# Recognizing a helical face of a VapC toxin with a nanobody

A surface that mixes hydrocarbon with charge poses a chemical problem: a binder must cover the nonpolar side chains without stranding their charged neighbors away from water. This mostly helical site on a type II toxin-antitoxin system VapC family toxin from Spirosomataceae was such a surface. It placed Leu16, Leu17, Val24, Leu27, Ile56 and Phe60 among the acidic Asp21, Glu52 and Asp53 and the basic Lys28 and Arg63.

Target sequence: MNGSKYFLDTNAITALLQGKDNLVNVLKNASWIGISIINQLEFLANPNLKEEDITIFQSFLDRIEVIGLGNDNKDLLSLTLEIRKRNKLKLPDSIIAASAIYHKSILITNDFAFDNIKSLKVIRSQK

Starting nanobody: DVQLVESGGGLVQPGGSLRLSCAASESTLSDYNVAWYRQGPGEQRELVAVIMVVLGTVYADSVKGRFTISRDNAKNMVYLLMSNLRPEDTAVYYCNRLSSEPWGQGTQVTVSS

Predicted starting complex, target first:
């Protein structure tokens, strides 16, 4: 029926796990939720994480797709480089944007760097 | 104004069962991630279980397989069904929206012969 596909930036992951009302309402009918391995690393690198945060995050990882980037996916590599060049994005953001586009998903983020990328639909992870 | 109220605690023998209830006076609980916590004598408050709107349920390792968190949207309630209770489950149990304050009064669960 309707269940859009969503790709979550790191700030959206945090907001979802904190139970922010608007993000919860957007995602409750999602057909697919993905994140980049970049997002996983950024979340886990936070020095202020508590053990309960890690427990909840691990359960989250079991229920969504984590998208990697390897040499075996030439199309995603090429798209990443194209996005970086055309939009002057930093490489991590280019990986995230390309992964969202490649998986035909809507990116949820508070980062305005993504706002003008062709072929990428963006929703705020707002507060 | 969201205020969550815990109930259903009591005295139970080891191996017994209890169902705790979490009620909200005005808010729709189905819109929130809701968690049960507990605090034993002289201990820090610890997470027991979470029911999330999108992502299902999470349990502390100490209660996996014995406790079940659930919600009834029609009654605007969240429950914690505790089975096979042990003396170490003795604590005051609190429900709250995940990562929220303030805390309610809690409900006492005592597991004793």
């Amino acid at each position: 029926m309707n269940g859009s596909k969503y790709f979550l930036d790191t700030n959206a992951i945090t907001a979802l796990l904190q139970g922010k009302d608007n993000l919860v309402n957007v995602l409750k009918n999602a057909s697919w939720i993905g994140i980049s391995i970049i997002n996983q690393l950024e979340f886990l690198a936070n020095p202020n994480l508590k053990e309960e945060d890690i427990t909840i995050f691990q359960s989250f990882l079991d229920r969504i797709e984590v998208i990697g980037l390897g040499n075996d996916n030439k199309d995603l590599l090429s798209l990443t480089l194209e996005i970086r060049k055309r939009n002057k994005l930093k490489l991590p953001d280019s990986i995230i944007a390309a992964s969202a586009i490649y998986h035909k998903s809507i990116l949820i983020t508070n980062d305005f760097a993504f706002d003008n990328i062709k072929s990428l639909k963006v929703i705020r992870s707002q507060k | 104004d969201v205020q969550l109220v815990e109930s259903g605690g009591g005295l139970v023998q080891p191996g017994g069962s209890l169902r705790l209830s979490c009620a909200a006076s005005e808010s729709t609980l189905s819109d929130y991630n809701v968690a049960w916590y507990r605090q034993g004598p002289g201990e820090q408050r610890e997470l027991v279980a979470v029911i999330m709107v999108v992502l299902g349920t999470v349990y502390a390792d100490s209660v996996k397989g014995r406790f079940t968190i659930s919600r009834d949207n029609a009654k605007n309630m969240v429950y914690l069904l505790m089975s096979n209770l042990r003396p170490e489950d003795t604590a005051v149990y609190y429900c709250n929206r995940l990562s929220s304050e303030p805390w309610g009064q809690g409900t006492q669960v005592t597991v004793s012969s």

Residues are numbered sequentially along each chain, not by an antibody scheme. All structures and changes in binding described here were computed, and none was measured. Each mutant carried one substitution in the current lead, the best design up to that point, and was compared with it.

## CDR3 and the acidic patch

S99K made the nanobody more likely to bind, by the model. Its Ser99 had no lasting contact with the target, whereas the longer, positively charged lysine formed a salt bridge with target Asp53. Elsewhere, binder Tyr37 gained a hydrogen bond and packing with Glu52 and binder Val50 met Ile56, while binder Asp31 and Val53 lost hold of Lys28. The new charge pair probably helped, along with this resettling of the interface. The mutant became the current lead.

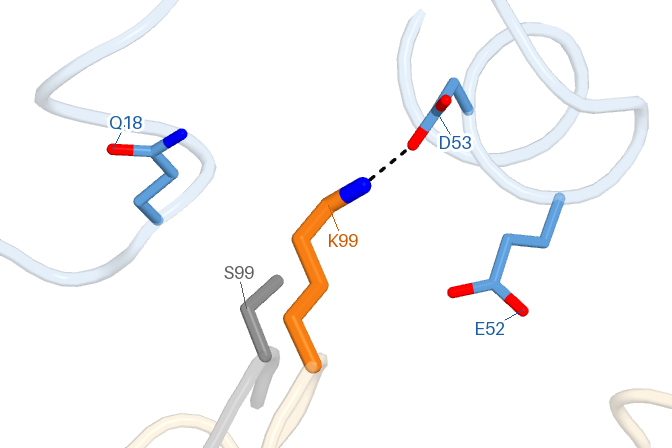
S99K beside target Gln18, Glu52 and Asp53, with the old side chain in gray, the new one in orange and target residues in blue. Throughout, dashed lines are the polar contacts of just the one model drawn; the discussion ignores those that don't recur across predictions.

## CDR2 along the helix from Thr55 to Arg63

The calculation favored T57P, which was carried forward. Threonine and proline at this binder position both made a backbone hydrogen bond to target Arg63, so the contacts did not explain the gain. Proline restricts backbone rotation and may have held the loop in a suitable shape.

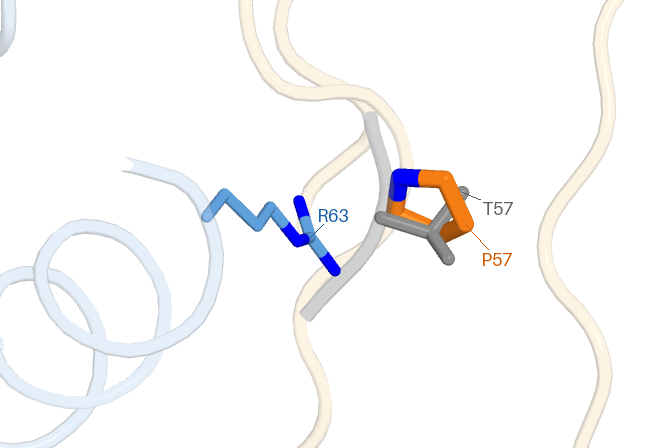
T57P next to target Arg63.

L55K was strongly disfavored. The binder's Leu55 had rested against target Phe60 and Arg63, with a backbone hydrogen bond to the latter, but with lysine the model could not place the nanobody reliably. A positive charge was presumably a poor match for an aromatic ring flanked by arginine.

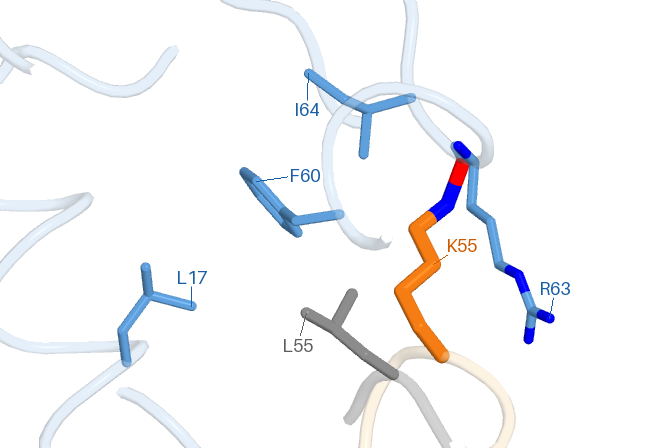
L55K among target Leu17, Phe60, Arg63 and Ile64.

With L55Y, the model judged binding less likely. Tyrosine still lay against target Phe60 and Arg63, but the backbone hydrogen bond disappeared. Binder Val54 also left Leu16, while Val53 regained Lys28. The bulky ring may have displaced the loop, and Leu55 was retained.

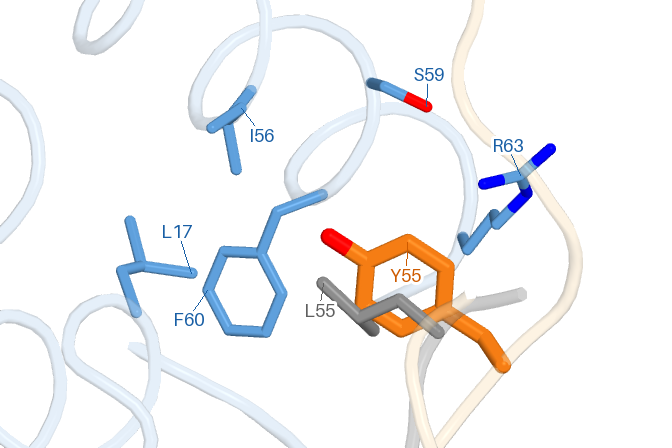
L55Y with target Leu17, Ile56, Ser59, Phe60 and Arg63.

V58L was also disfavored by the calculation. Binder Val58 had fitted against target Thr55, Ile56 and Ser59. Leucine kept Ser59 and reached Arg63 but gave up the other two, and binder Val50 lost Ile56 as well. The longer side chain apparently cost the nanobody some of its nonpolar fit around Ile56.

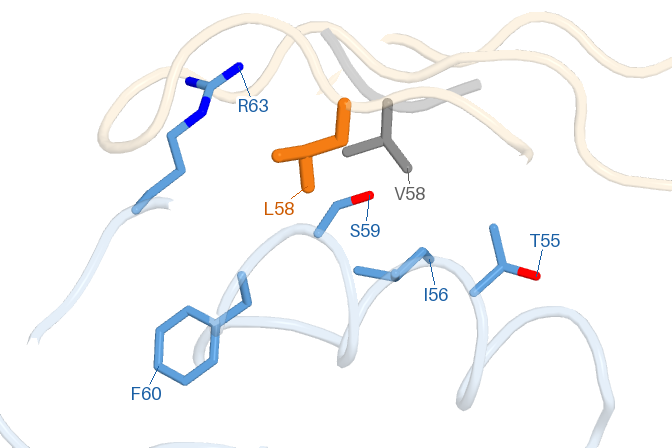
V58L against target Thr55, Ile56, Ser59, Phe60 and Arg63.

G56Q left the nanobody far less likely to bind, by the model. Its Gly56 had only grazed target Arg63, and the glutamine mutant yielded no trustworthy binding geometry. Glycine needs little room and allows backbone angles that other residues resist, either of which could have mattered here.

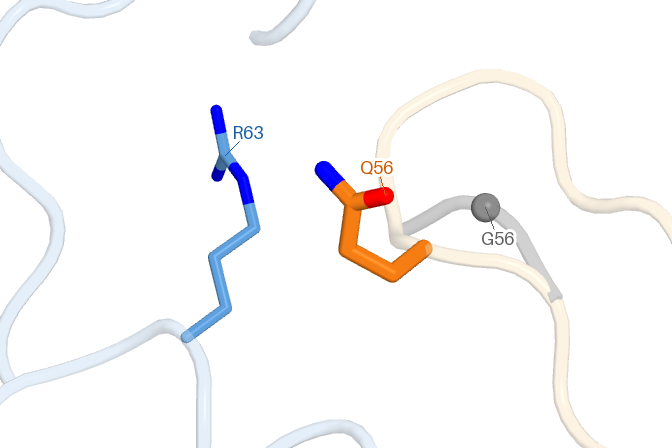
G56Q near target Arg63.

L55I was favored and became the current lead. Isoleucine kept leucine's contact with target Phe60, although the packing and backbone hydrogen bond to Arg63 dropped out of this prediction. The gain therefore did not come from added contacts. Isoleucine matches leucine in size but branches nearer the backbone, a shape that perhaps suited the space beside Phe60.

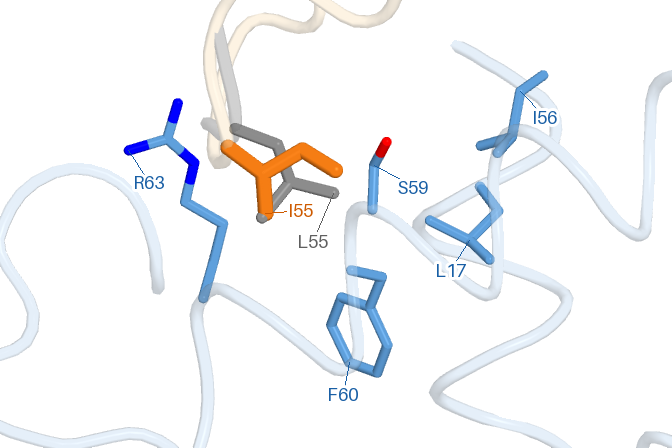
L55I with target Leu17, Ile56, Ser59, Phe60 and Arg63.

## CDR2 and CDR1 across the site

The same branched side chain was disfavored in M52I. Binder Met52 had spanned target Leu17 and Ile56, whereas isoleucine reached only Ile56. Binder Asn33 gained a hydrogen bond to the Leu17 backbone, but Tyr37 lost its packing against Glu52. Methionine's long, flexible chain seemed better able to bridge the two nonpolar residues, and it stayed.

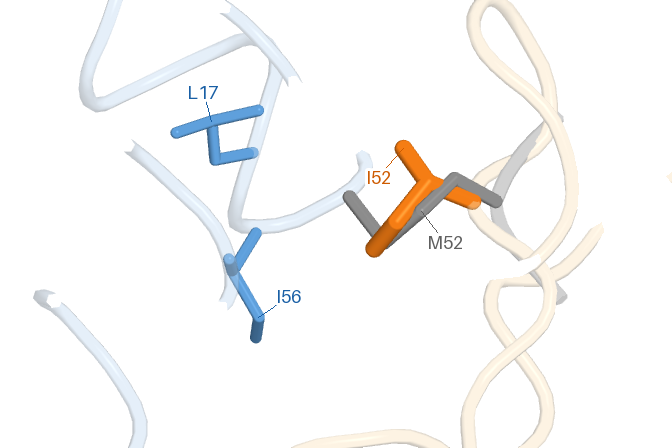
M52I beside target Leu17 and Ile56.

D31L left the predicted likelihood of binding essentially unchanged and was not kept. The binder's Asp31 no longer had a persistent partner, and leucine merely brushed target Val24, Asn25 and Lys28. Such glancing contact probably buried too little surface to matter.

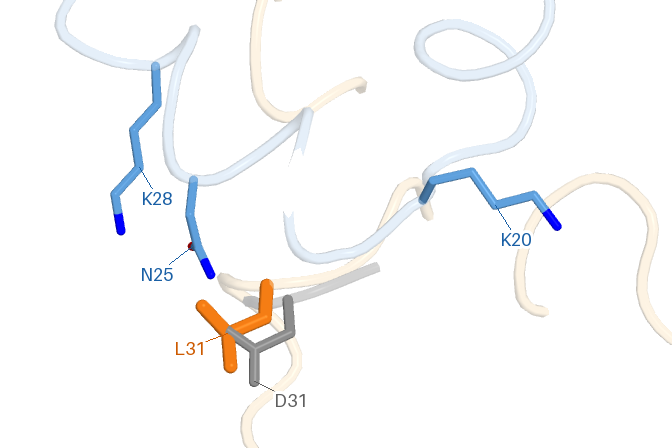
D31L near target Lys20, Asn25 and Lys28.

The calculation strongly disfavored I55V. Valine touched target Phe60, as isoleucine had, and also Arg63, while binder Asn33 gained a hydrogen bond to the Leu16 backbone. These contacts gave no warning of so large a loss. Taken with the other variants at binder position 55, the result suggested a close requirement for size and shape, with valine one carbon too small.

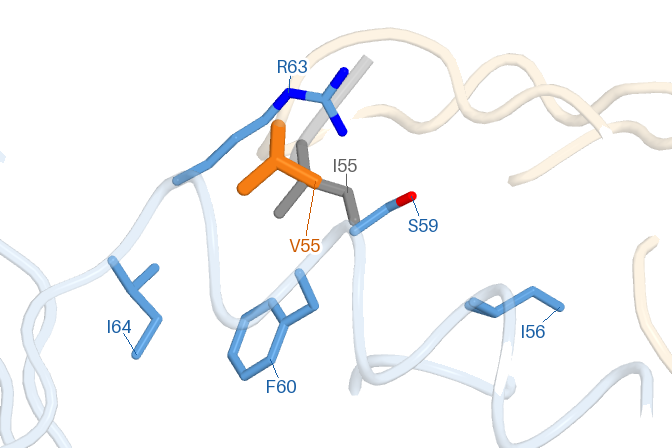
I55V with target Ile56, Ser59, Phe60, Arg63 and Ile64.

V53R made binding much less likely, by the model. Arginine kept the binder valine's contact with target Val24 and added a salt bridge to Asp21 and a hydrogen bond to the Gly19 backbone. Binder Asn33 and Gly56 gained hydrogen bonds too. However, binder Val54 lost Leu27, Tyr37 lost its packing against Glu52, and Lys99 traded a salt bridge it had by then formed with Glu52 for simple contact. The new polar bonds apparently did not repay the disturbance or the cost of taking arginine out of water.

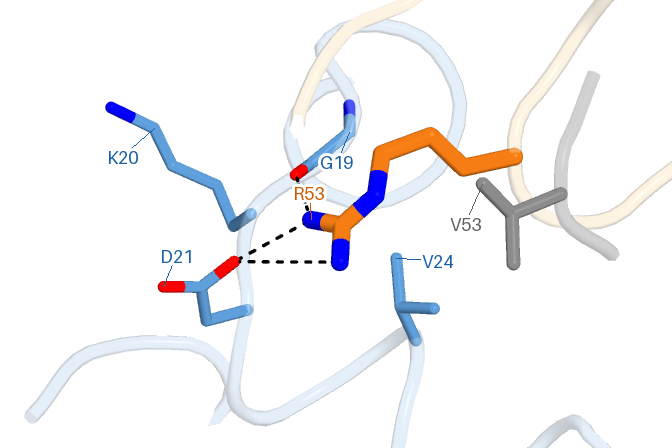
V53R facing target Gly19, Lys20, Asp21 and Val24.

## Around target Ile56

L98Y was neither favored nor disfavored, so the binder kept Leu98. Tyrosine preserved leucine's contact with target Ile56 and added a hydrogen bond to Glu52, but binder Tyr37 lost its packing with Glu52 and Val50 its packing with Ile56. The gain and the losses may have cancelled.

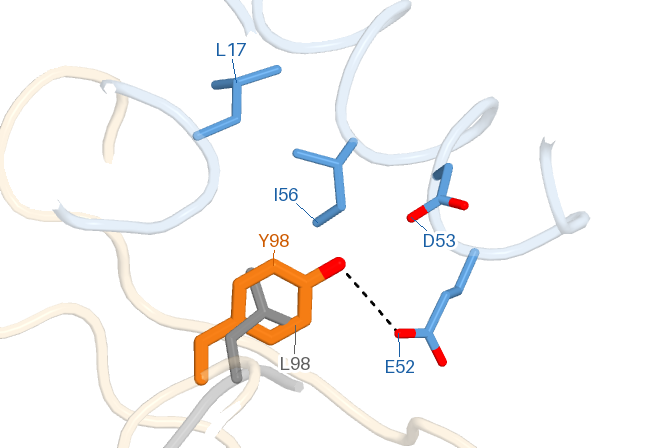
L98Y with target Leu17, Glu52, Asp53 and Ile56.

By the model, V58T was less likely to bind than the current lead. Threonine has nearly valine's shape, with a hydroxyl in place of a methyl. It stayed against target Thr55 and Ser59 and hydrogen-bonded to the serine, but lost Ile56. Both replacements for binder Val58 had thus surrendered Ile56, pointing to that nonpolar contact as valine's advantage.

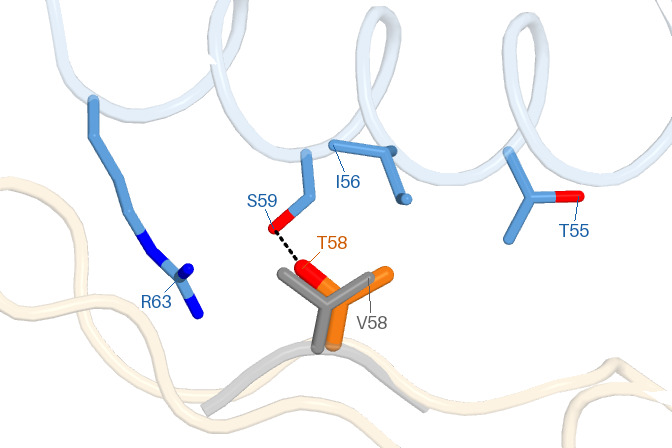
V58T against target Thr55, Ile56, Ser59 and Arg63.

## CDR1 at the rim

N33D was favored by the calculation and became the current lead. Binder Asn33 had made only faint contact with target Leu16, Leu17 and Gly19, and aspartate was similarly loose against Leu16, Gly19 and Val24. These contacts did not account for the gain. Since the two side chains are nearly the same size, an indirect effect of the negative charge was plausible.

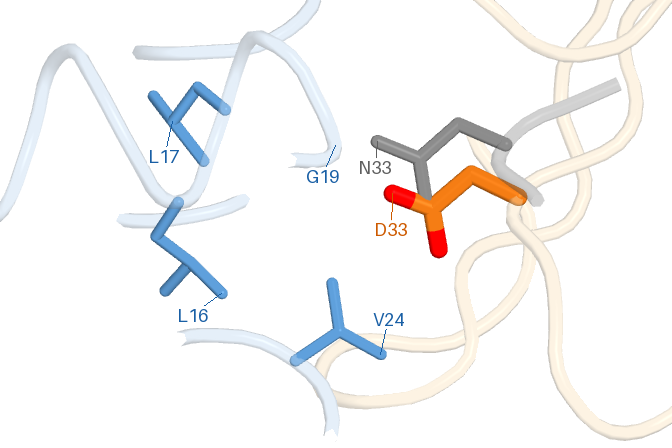
N33D near target Leu16, Leu17, Gly19 and Val24.

D31N made no appreciable difference to the model and was set aside. Aspartate and asparagine both skimmed target Val24 and Lys28. As with leucine earlier, removing the charge at binder position 31 had little effect, suggesting that its original salt bridge was dispensable in this background.

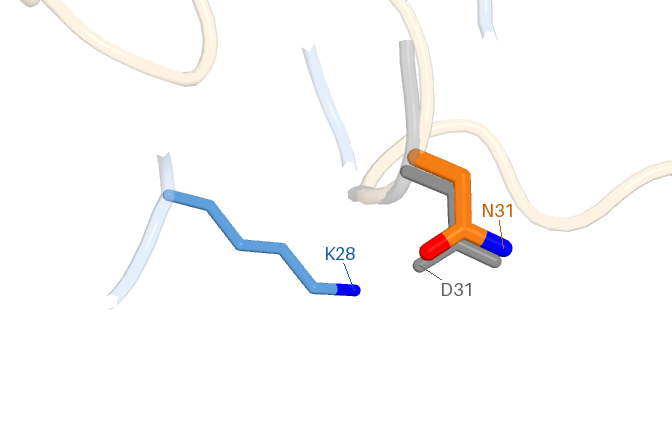
D31N next to target Lys28.

The calculation was likewise indifferent to Y32L, which was not adopted. Binder Tyr32 had a marginal contact with target Asp21, and leucine had no sustained contact at all. The aromatic ring seemed to contribute little to recognition.

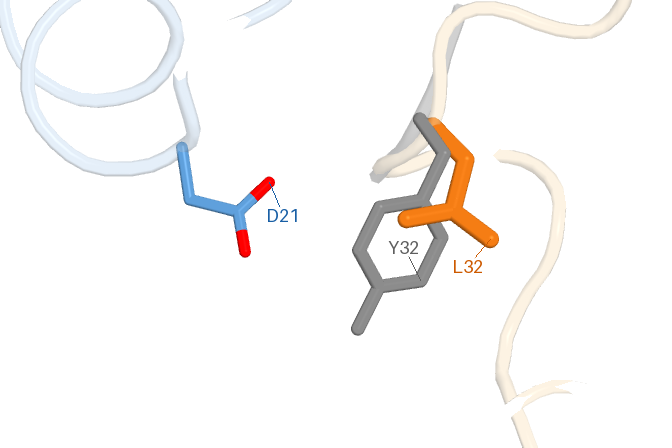
Y32L near target Asp21.

D33Q lowered the modelled likelihood of binding. Glutamine replaced aspartate's light contacts with a hydrogen bond to the target's Leu16 backbone and packing against Gly19, but binder Arg97 lost its salt bridge to Asp21. That loss may have outweighed the closer contact. Both neutral amides had now fared worse than aspartate, consistent with a role for its charge.

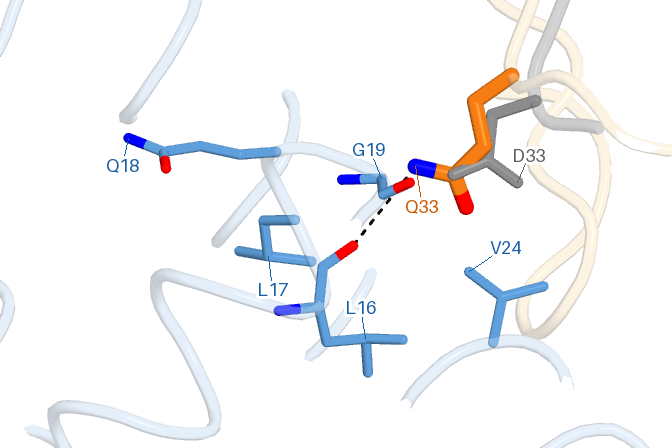
D33Q with target Leu16, Leu17, Gln18, Gly19 and Val24.

## The assembled interface

The best design combined N33D+L55I+T57P+S99K. By the model it was far more likely to bind than the starting nanobody, and its interface was predicted with confidence.

Final nanobody: DVQLVESGGGLVQPGGSLRLSCAASESTLSDYDVAWYRQGPGEQRELVAVIMVVIGPVYADSVKGRFTISRDNAKNMVYLLMSNLRPEDTAVYYCNRLKSEPWGQGTQVTVSS

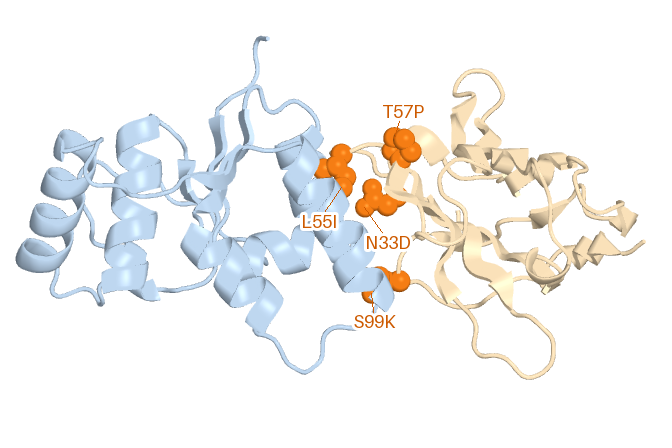
The final complex, with the target in pale blue, the binder in pale orange and the side chains that differ from the start as orange spheres.

The predictions favored a closely fitted, nonpolar CDR2. Binder Met52 bridged target Leu17 and Ile56, Val53 lay against Val24 and Lys28, and Val54 covered Leu16 and Leu27. Isoleucine was the preferred side chain at position 55, against Phe60, and valine at 58, against Thr55, Ile56 and Ser59. Binder Leu47, Val50 and Leu98 also gathered around target Ile56. Gly56 and Pro57 suited the loop beside target Arg63, which was hydrogen-bonded to the backbones of Ile55 and Pro57 in the final model.

Around this core, the predictions favored complementary polar groups. Binder Lys99 paired with target Glu52 and Asp53, Arg97 paired with Asp21, and Tyr37 hydrogen-bonded to Glu52. Aspartate was preferred at binder position 33, while positions 31 and 32 tolerated the changes tried.

The calculation argued against long, positively charged side chains at binder positions 53 and 55, a larger or smaller one at 55, extra length or polarity at 58, shorter reach at 52 and glutamine in place of Gly56. New hydrogen bonds and salt bridges brought no predicted benefit when they came at the expense of existing nonpolar fit.